User: How does a binder grip a surface where greasy side chains and small alanines lie among charged groups that are costly to bury unpaired? That is the problem on a largely helical face of the bacterial addiction module toxin RelE, and I have a 63-residue minibinder to start from.

Target: MQRQWKVLLYETEAHECPVRSFLAKLDNREHAKTAAWIALLKEHGINLHRPFADLLEEGIHELRMKITGDQIRILYFFCYRDYIILTHSFLKTTDKVPGKEITRAKHYRADFLRRYGENSIRRLGNDII

Starting binder: MSPELAKRLKEILEKMYQAAMDMMDAIKALGGDHEEDGREILRLLEEILESAELMLMIIYESE

Here is the predicted structure of the unmutated complex.
């Protein structure tokens, strides 16, 4: 009921982090807005609904925001009861989230879950925001 | 700001944001974005969304 969500960023085995790369491009105001939206996601978790978030398919969710007039999406998934994993972000230039971005998020999810079980995930330290 | 006030303002702002988005969706679904009055209301709704976003950012930064 009142779950304390933990938000983590996905990293590849090469230690590349798509969401961190996205955040590094933002100016201070854009970063603050993104941090507020991630905080909103952390606060509500699975109860965050439109217009802020939506389920795309097969457990892949989108966090929806506008930055400098651009429609930005951060894709994410839930795991291990109380974790939210942000996989990557992209600029939405079409009416629908491209299937390739959903497939990319599923690939990142499979890689993340292969490398981290429920016990090992708790050693990843604190939320990034 | 107090945690109780922050929680209450966030709840109200989230509802305000959703209402503005619903209005924008309704205008577009009924073709209002092809009419001058509809486009003007859409511009005003964008300003409401931006203001709500700024207020949410202020509240979260104060925590």
């Amino acid at each position: 009921m009142q779950r304390q969500w933990k938000v983590l960023l996905y990293e590849t085995e090469a230690h590349e982090c798509p969401v961190r790369s996205f955040l590094a491009k933002l100016d201070n105001r854009e970063h603050a807005k993104t941090a507020a939206w991630i905080a909103l996601l952390k606060e509500h978790g699975i109860n965050l609904h439109r217009p802020f978030a939506d389920l795309l398919e097969e457990g892949i969710h989108e966090l929806r925001m506008k930055i400098t007039g651009d429609q930005i999406r951060i894709l994410y998934f839930f795991c291990y009861r109380d974790y939210i994993i942000l996989t990557h972000s992209f600029l939405k230039t079409t009416d629908k989230v491209p299937g390739k971005e959903i497939t990319r998020a599923k690939h990142y999810r499979a890689d993340f879950l292969r490398r981290y079980g429920e016990n090992s995930i708790r050693r990843l330290g604190n939320d990034i925001i | 700001m107090s945690p109780e006030l922050a929680k209450r303002l966030k709840e109200i702002l989230e509802k305000m944001y959703q209402a503005a988005m619903d209005m924008m969706d309704a205008i577009k679904a009924l073709g209002g974005d092809h009419e001058e009055d509809g486009r003007e209301i859409l511009r005003l709704l964008e300003e409401i969304l931006e203001s709500a976003e700024l207020m949410l950012m202020i509240i979260y930064e104060s925590e």

Reply: Comparing mutations shows which side chains suit it. Every structure and outcome here comes from comparing computed models of the interface, not from measurement. Each trial mutates the template, meaning the best binder so far.

User: Would you expect E53->M, in helix 2, to destabilise the complex?

Reply: Yes, the complex is predicted to be less stable. Neither the starting binder nor this variant docks in a reliable position, so contacts cannot explain the loss.

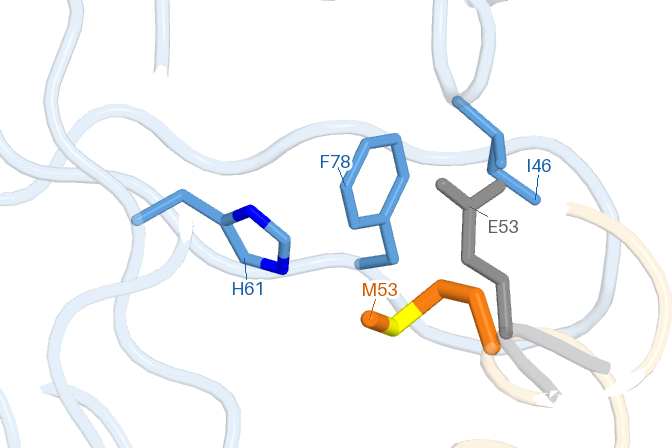
E53->M near target I46, H61 and F78, with the old binder laid onto the new pose, the old side chain gray, the new one orange and target residues blue. Dashes in these pictures mark polar contacts in a single prediction; the description keeps to bonds found in a majority of the models.

User: Categorise M57->Y, one turn further along: affinity-enhancing, affinity-reducing or affinity-neutral.

Reply: Affinity-reducing, by prediction. A flexible side chain becomes an aromatic one, and the binder's placement stays uncertain.

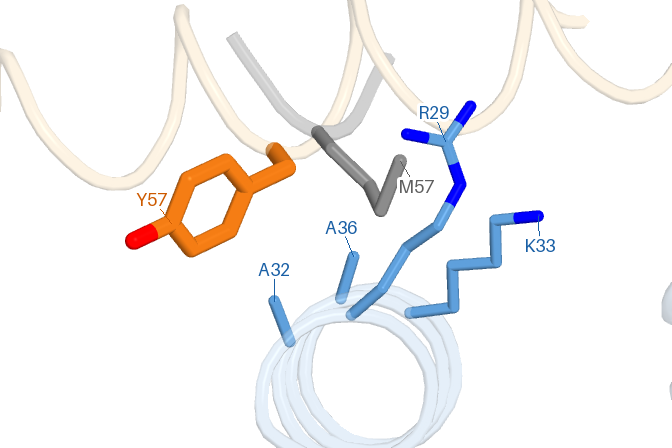
M57->Y with target R29, A32, K33 and A36.

User: Does Q18->F + E53->H + Y60->M, spanning both helices, reduce affinity?

Reply: Yes, modelled affinity decreases. With three mutations and no dependable geometry, none can be singled out.

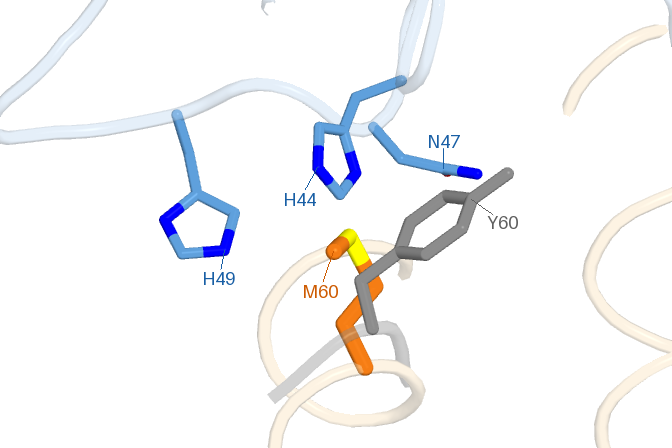
Y60->M near target H44, N47 and H49, with the old binder laid onto the new pose.

User: Consider E46->Q in helix 2. Does it raise, lower or preserve binding?

Reply: It lowers predicted binding. The mutation removes a charge while keeping the shape, but the docking is too uncertain to suggest a reason.

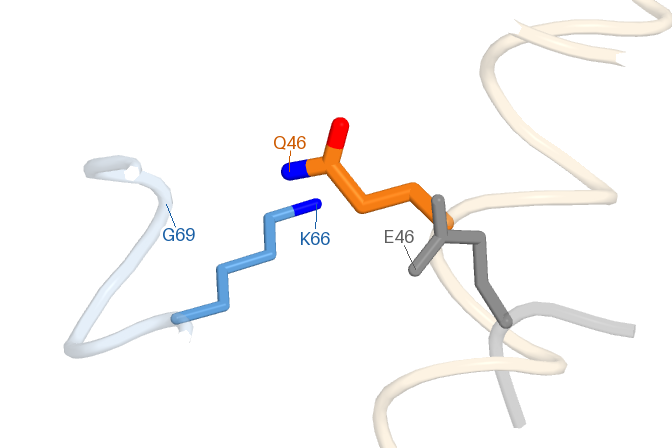
E46->Q with target K66 and G69.

User: Would you expect Y60->S to destabilise the complex?

Reply: Yes, destabilisation is expected. Serine removes a large ring near the end of helix 2, though no contacts can be assigned.

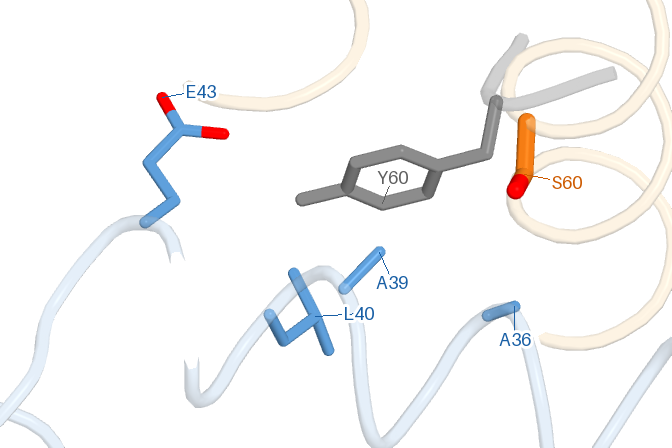
Y60->S with target A36, A39, L40 and E43.

User: How would you categorise K10->L + E14->K in helix 1?

Reply: As affinity-reducing in the model. Removing one charge and reversing another leaves the binder without a settled position.

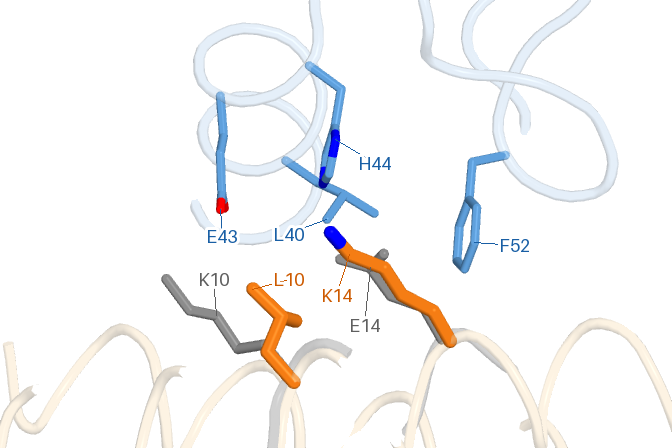
K10->L + E14->K with target L40, E43, H44 and F52.

User: Does Q18->Y reduce affinity?

Reply: Yes, computed affinity falls. Where the added ring would sit is unresolved.

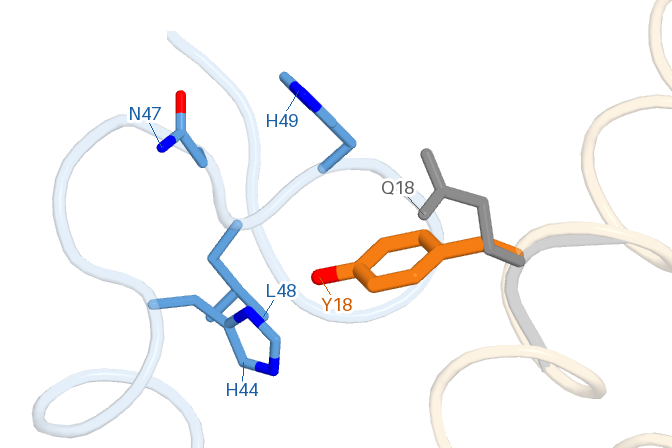
Q18->Y near target H44, N47, L48 and H49, with the old binder laid onto the new pose.

User: Does E46->Q + Y60->M raise, lower or preserve binding?

Reply: It lowers modelled binding, again without interpretable contacts. The starting binder remains the template.

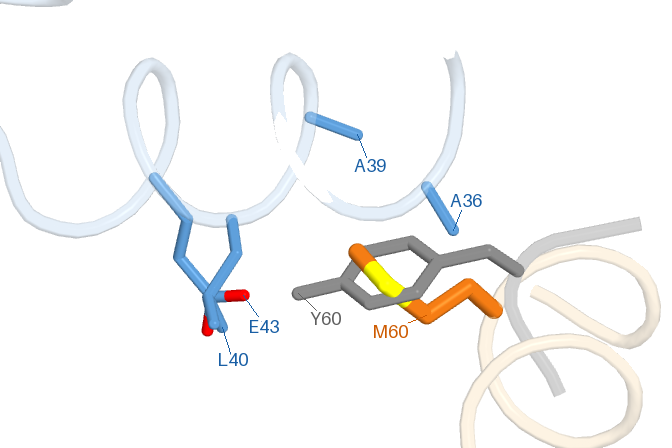
Y60->M with target A36, A39, L40 and E43.

User: Would you expect E14->M + Q18->T to destabilise the complex?

Reply: No, the complex is predicted to be far more stable, and the binder now docks in a defined way. Its M14 lies against target L40, H44 and F52, while its T18 meets target P51. Methionine plausibly suits that largely nonpolar patch better than a charged glutamate, although this trial cannot separate the two mutations. Both enter the template.

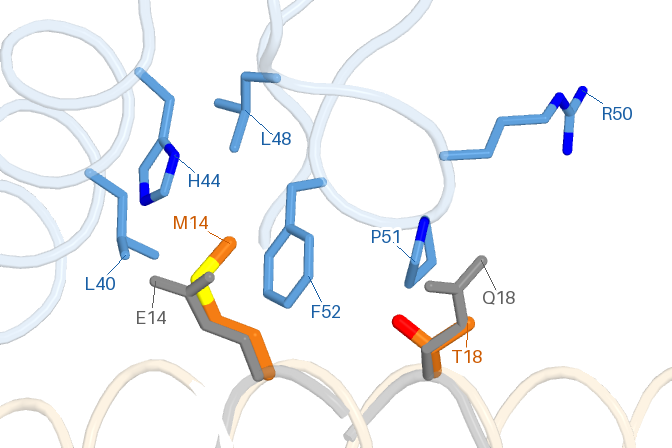
E14->M + Q18->T with target L40, H44, P51 and F52.

User: Categorise E53->M on this template.

Reply: Strongly affinity-reducing, by prediction. Binder E53 rests against target K33 and W37 and forms a salt bridge with that lysine. With methionine the defined docking disappears, suggesting that K33 needs an acidic partner.

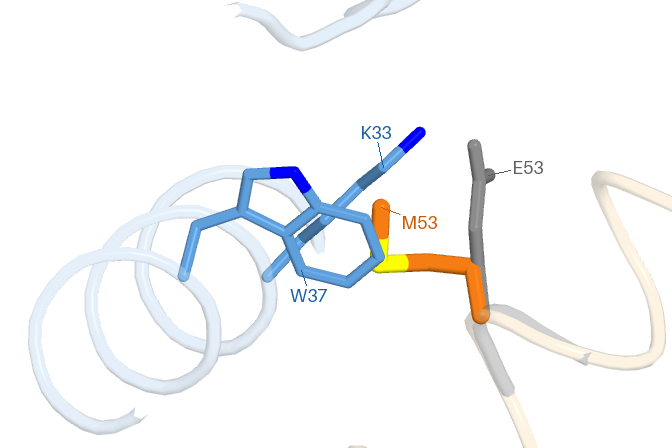
E53->M near target K33 and W37, with the variant laid onto the template's pose.

User: Does K10->A + Y60->M reduce affinity?

Reply: Yes, predicted affinity drops sharply. In the template, binder K10 forms a salt bridge with target E43, while binder Y60 hydrogen-bonds to the same glutamate and covers target A36, A39 and L40. The variant has no reliable placement. Removing both partners of E43 may be responsible, but their shares are unknown.

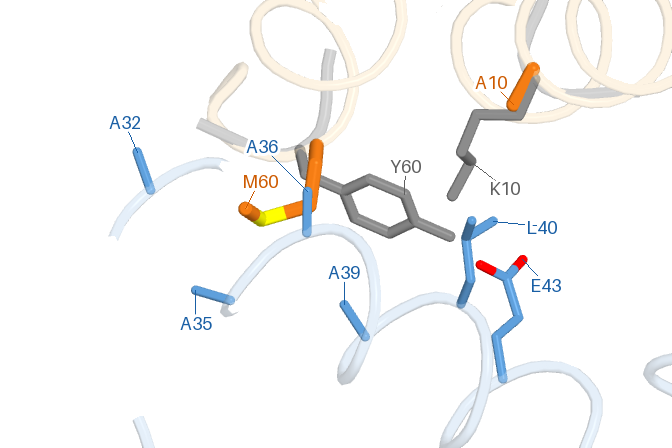
K10->A + Y60->M near target A36, A39, L40 and E43, with the variant laid onto the template's pose.

User: Consider M21->S in helix 1. Does it raise, lower or preserve binding?

Reply: It raises predicted binding. Both side chains touch target P51, so the contacts offer no clear explanation, though a smaller residue may fit more easily against that loop. S21 joins the template.

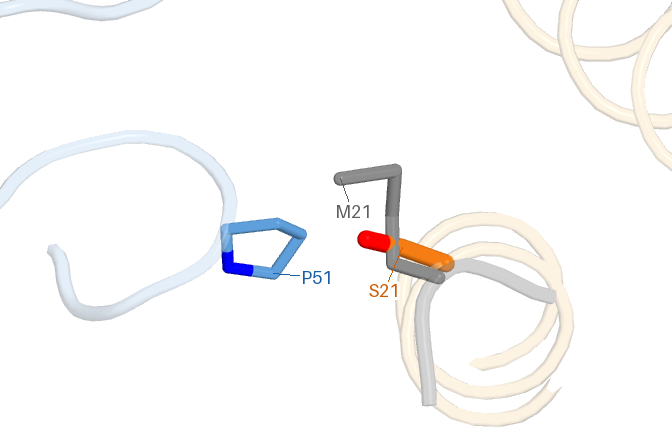
M21->S with target P51.

User: Would you expect T18->L + S21->Y + M57->I to destabilise the complex?

Reply: Yes, the modelled complex is less stable. Where binder T18 sits against target P51, leucine only grazes R50 and P51. Binder Y21 keeps the proline contact, and I57, like the methionine it replaces, meets target A32 and K33. Extra bulk beside the proline may fit poorly, but no mutation is isolated.

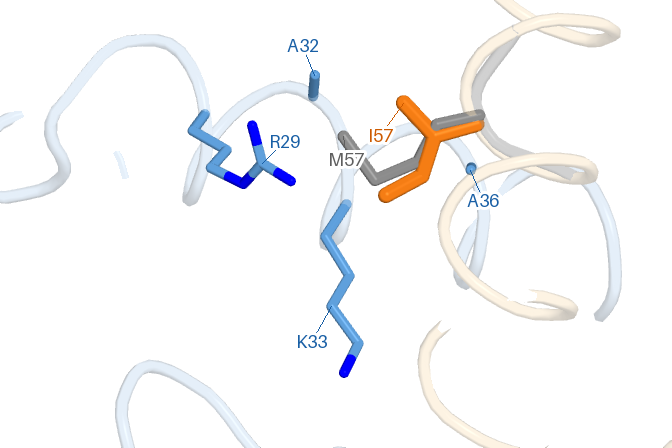
M57->I with target R29, A32, K33 and A36.

User: Categorise M14->F: enhancing, reducing or neutral?

Reply: Strongly affinity-reducing in the model. Phenylalanine keeps methionine's contacts with target L40, H44 and F52 and adds L48, so lost contacts at this position do not explain it. Perhaps the patch accommodates a flexible chain better than a rigid ring. The template keeps M14.

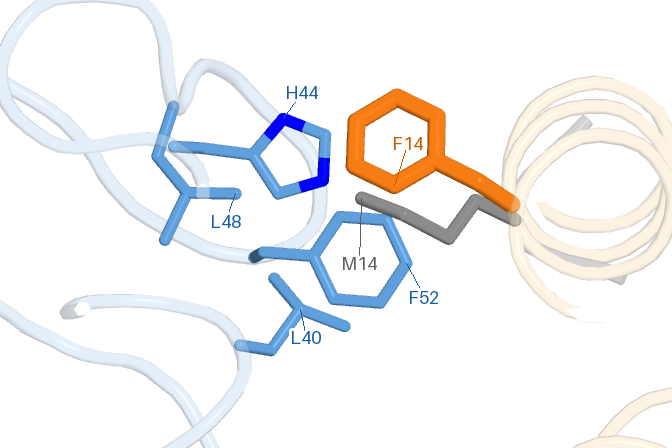
M14->F with target L40, H44, L48 and F52.

User: Does M24->E, further along helix 1, reduce affinity?

Reply: No, predicted affinity increases. Neither side chain touches the target consistently in this trial, so the cause is unclear. Glutamate may suit an exposed position, or the target's positive charges at a distance. E24 is carried forward.

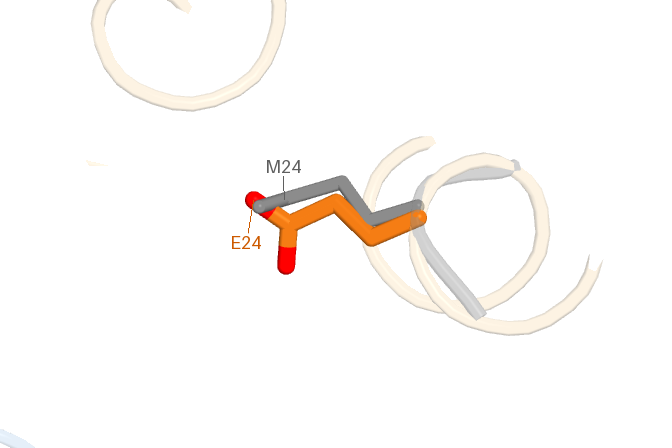
M24->E, with no target residue close enough to be drawn.

User: Consider E50->D + E53->M + M57->Y. Does it raise, lower or preserve binding?

Reply: It raises computed binding, and all three enter the template. Binder E50 has no lasting contact, whereas D50 takes over the salt bridge to target K33 from position 53. Binder M53 covers target K33, A36 and W37, and position 57 shifts from target R29, A32 and K33 to A32 and A35.

Elsewhere, binder L54 gains contact with target R29 and K33, binder Y60 loses target A36, and binder E63 no longer sits near the like-charged target E43. Both E53->M and M57->Y fare worse alone on earlier templates, so context matters. One reading is that D50 satisfies the lysine, freeing position 53 for nonpolar packing.

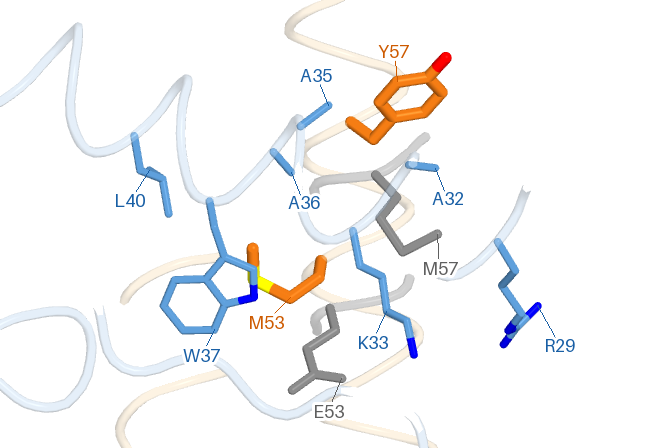
E53->M + M57->Y with target A32, K33, A35, A36 and W37.

User: Would you expect L49->K + D50->L to destabilise the complex?

Reply: Yes, a large destabilisation is predicted. Binder L49 lies along target K66, and lysine there brings two positive charges together. Leucine at binder position 50 gives up the salt bridge to target K33 and only brushes K66 and T68.

Also lost are a salt bridge that the template's E24 now makes with target K66, the contact of binder M53 with target K33, and that of binder L54 with target R29. Repulsion and lost charge pairing probably both contribute.

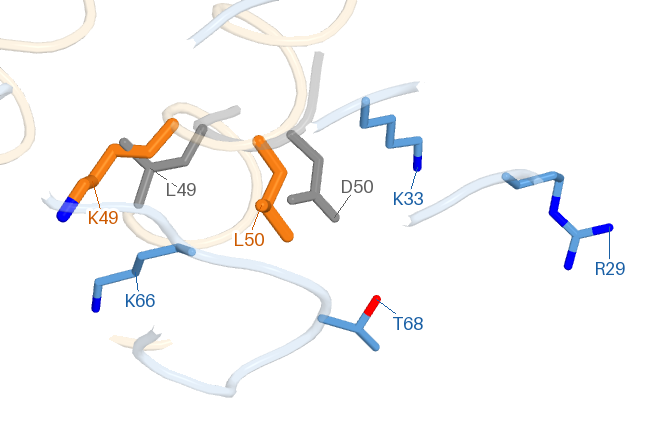
L49->K + D50->L with target R29, K33, K66 and T68.

User: Which design ranks best overall?

Reply: The one carrying E14->M + Q18->T + M21->S + M24->E + E50->D + E53->M + M57->Y. Its interface is confidently modelled, and its predicted binding is far better than the starting binder's.

Final binder: MSPELAKRLKEILMKMYTAASDMEDAIKALGGDHEEDGREILRLLEEILDSAMLMLYIIYESE

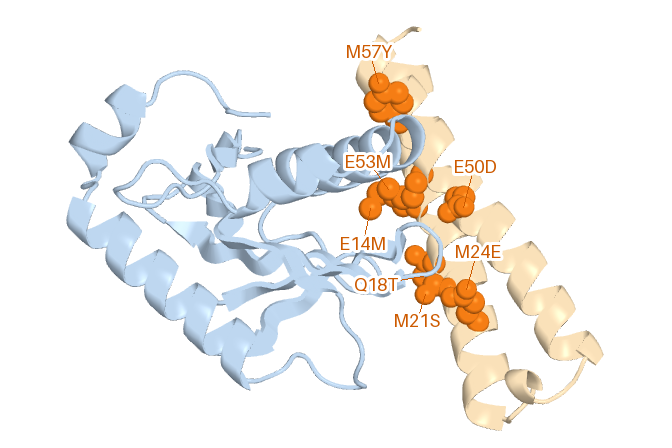
The whole final complex, with the target pale blue, the binder pale orange and side chains that differ from the start as orange spheres.

User: What does this target want from a binder?

Reply: The predictions favor a nonpolar centre bordered by paired charges. On binder helix 1, that means flexible M14 against target L40, H44 and F52, and small residues such as T18 and S21 beside target P51. Binder Y17, never varied here, lies against target W37, P51 and F52.

On helix 2, they favor M53, L54 and Y57 along the target helix from R29 to W37, provided that an acidic residue such as D50 pairs with target K33. Target E43 is met by binder K10 and Y60, whose ring also covers target A39 and L40. Target K66 is met by acidic E24 and nonpolar L49, although binder K28 leaves a like charge nearby.

The predictions disfavor phenylalanine at binder position 14 and leaving target K33 without an acid. Less directly, they argue against a charge at binder position 14, bulk at 18 and 21, a positive charge at 49, and removing both partners of target E43.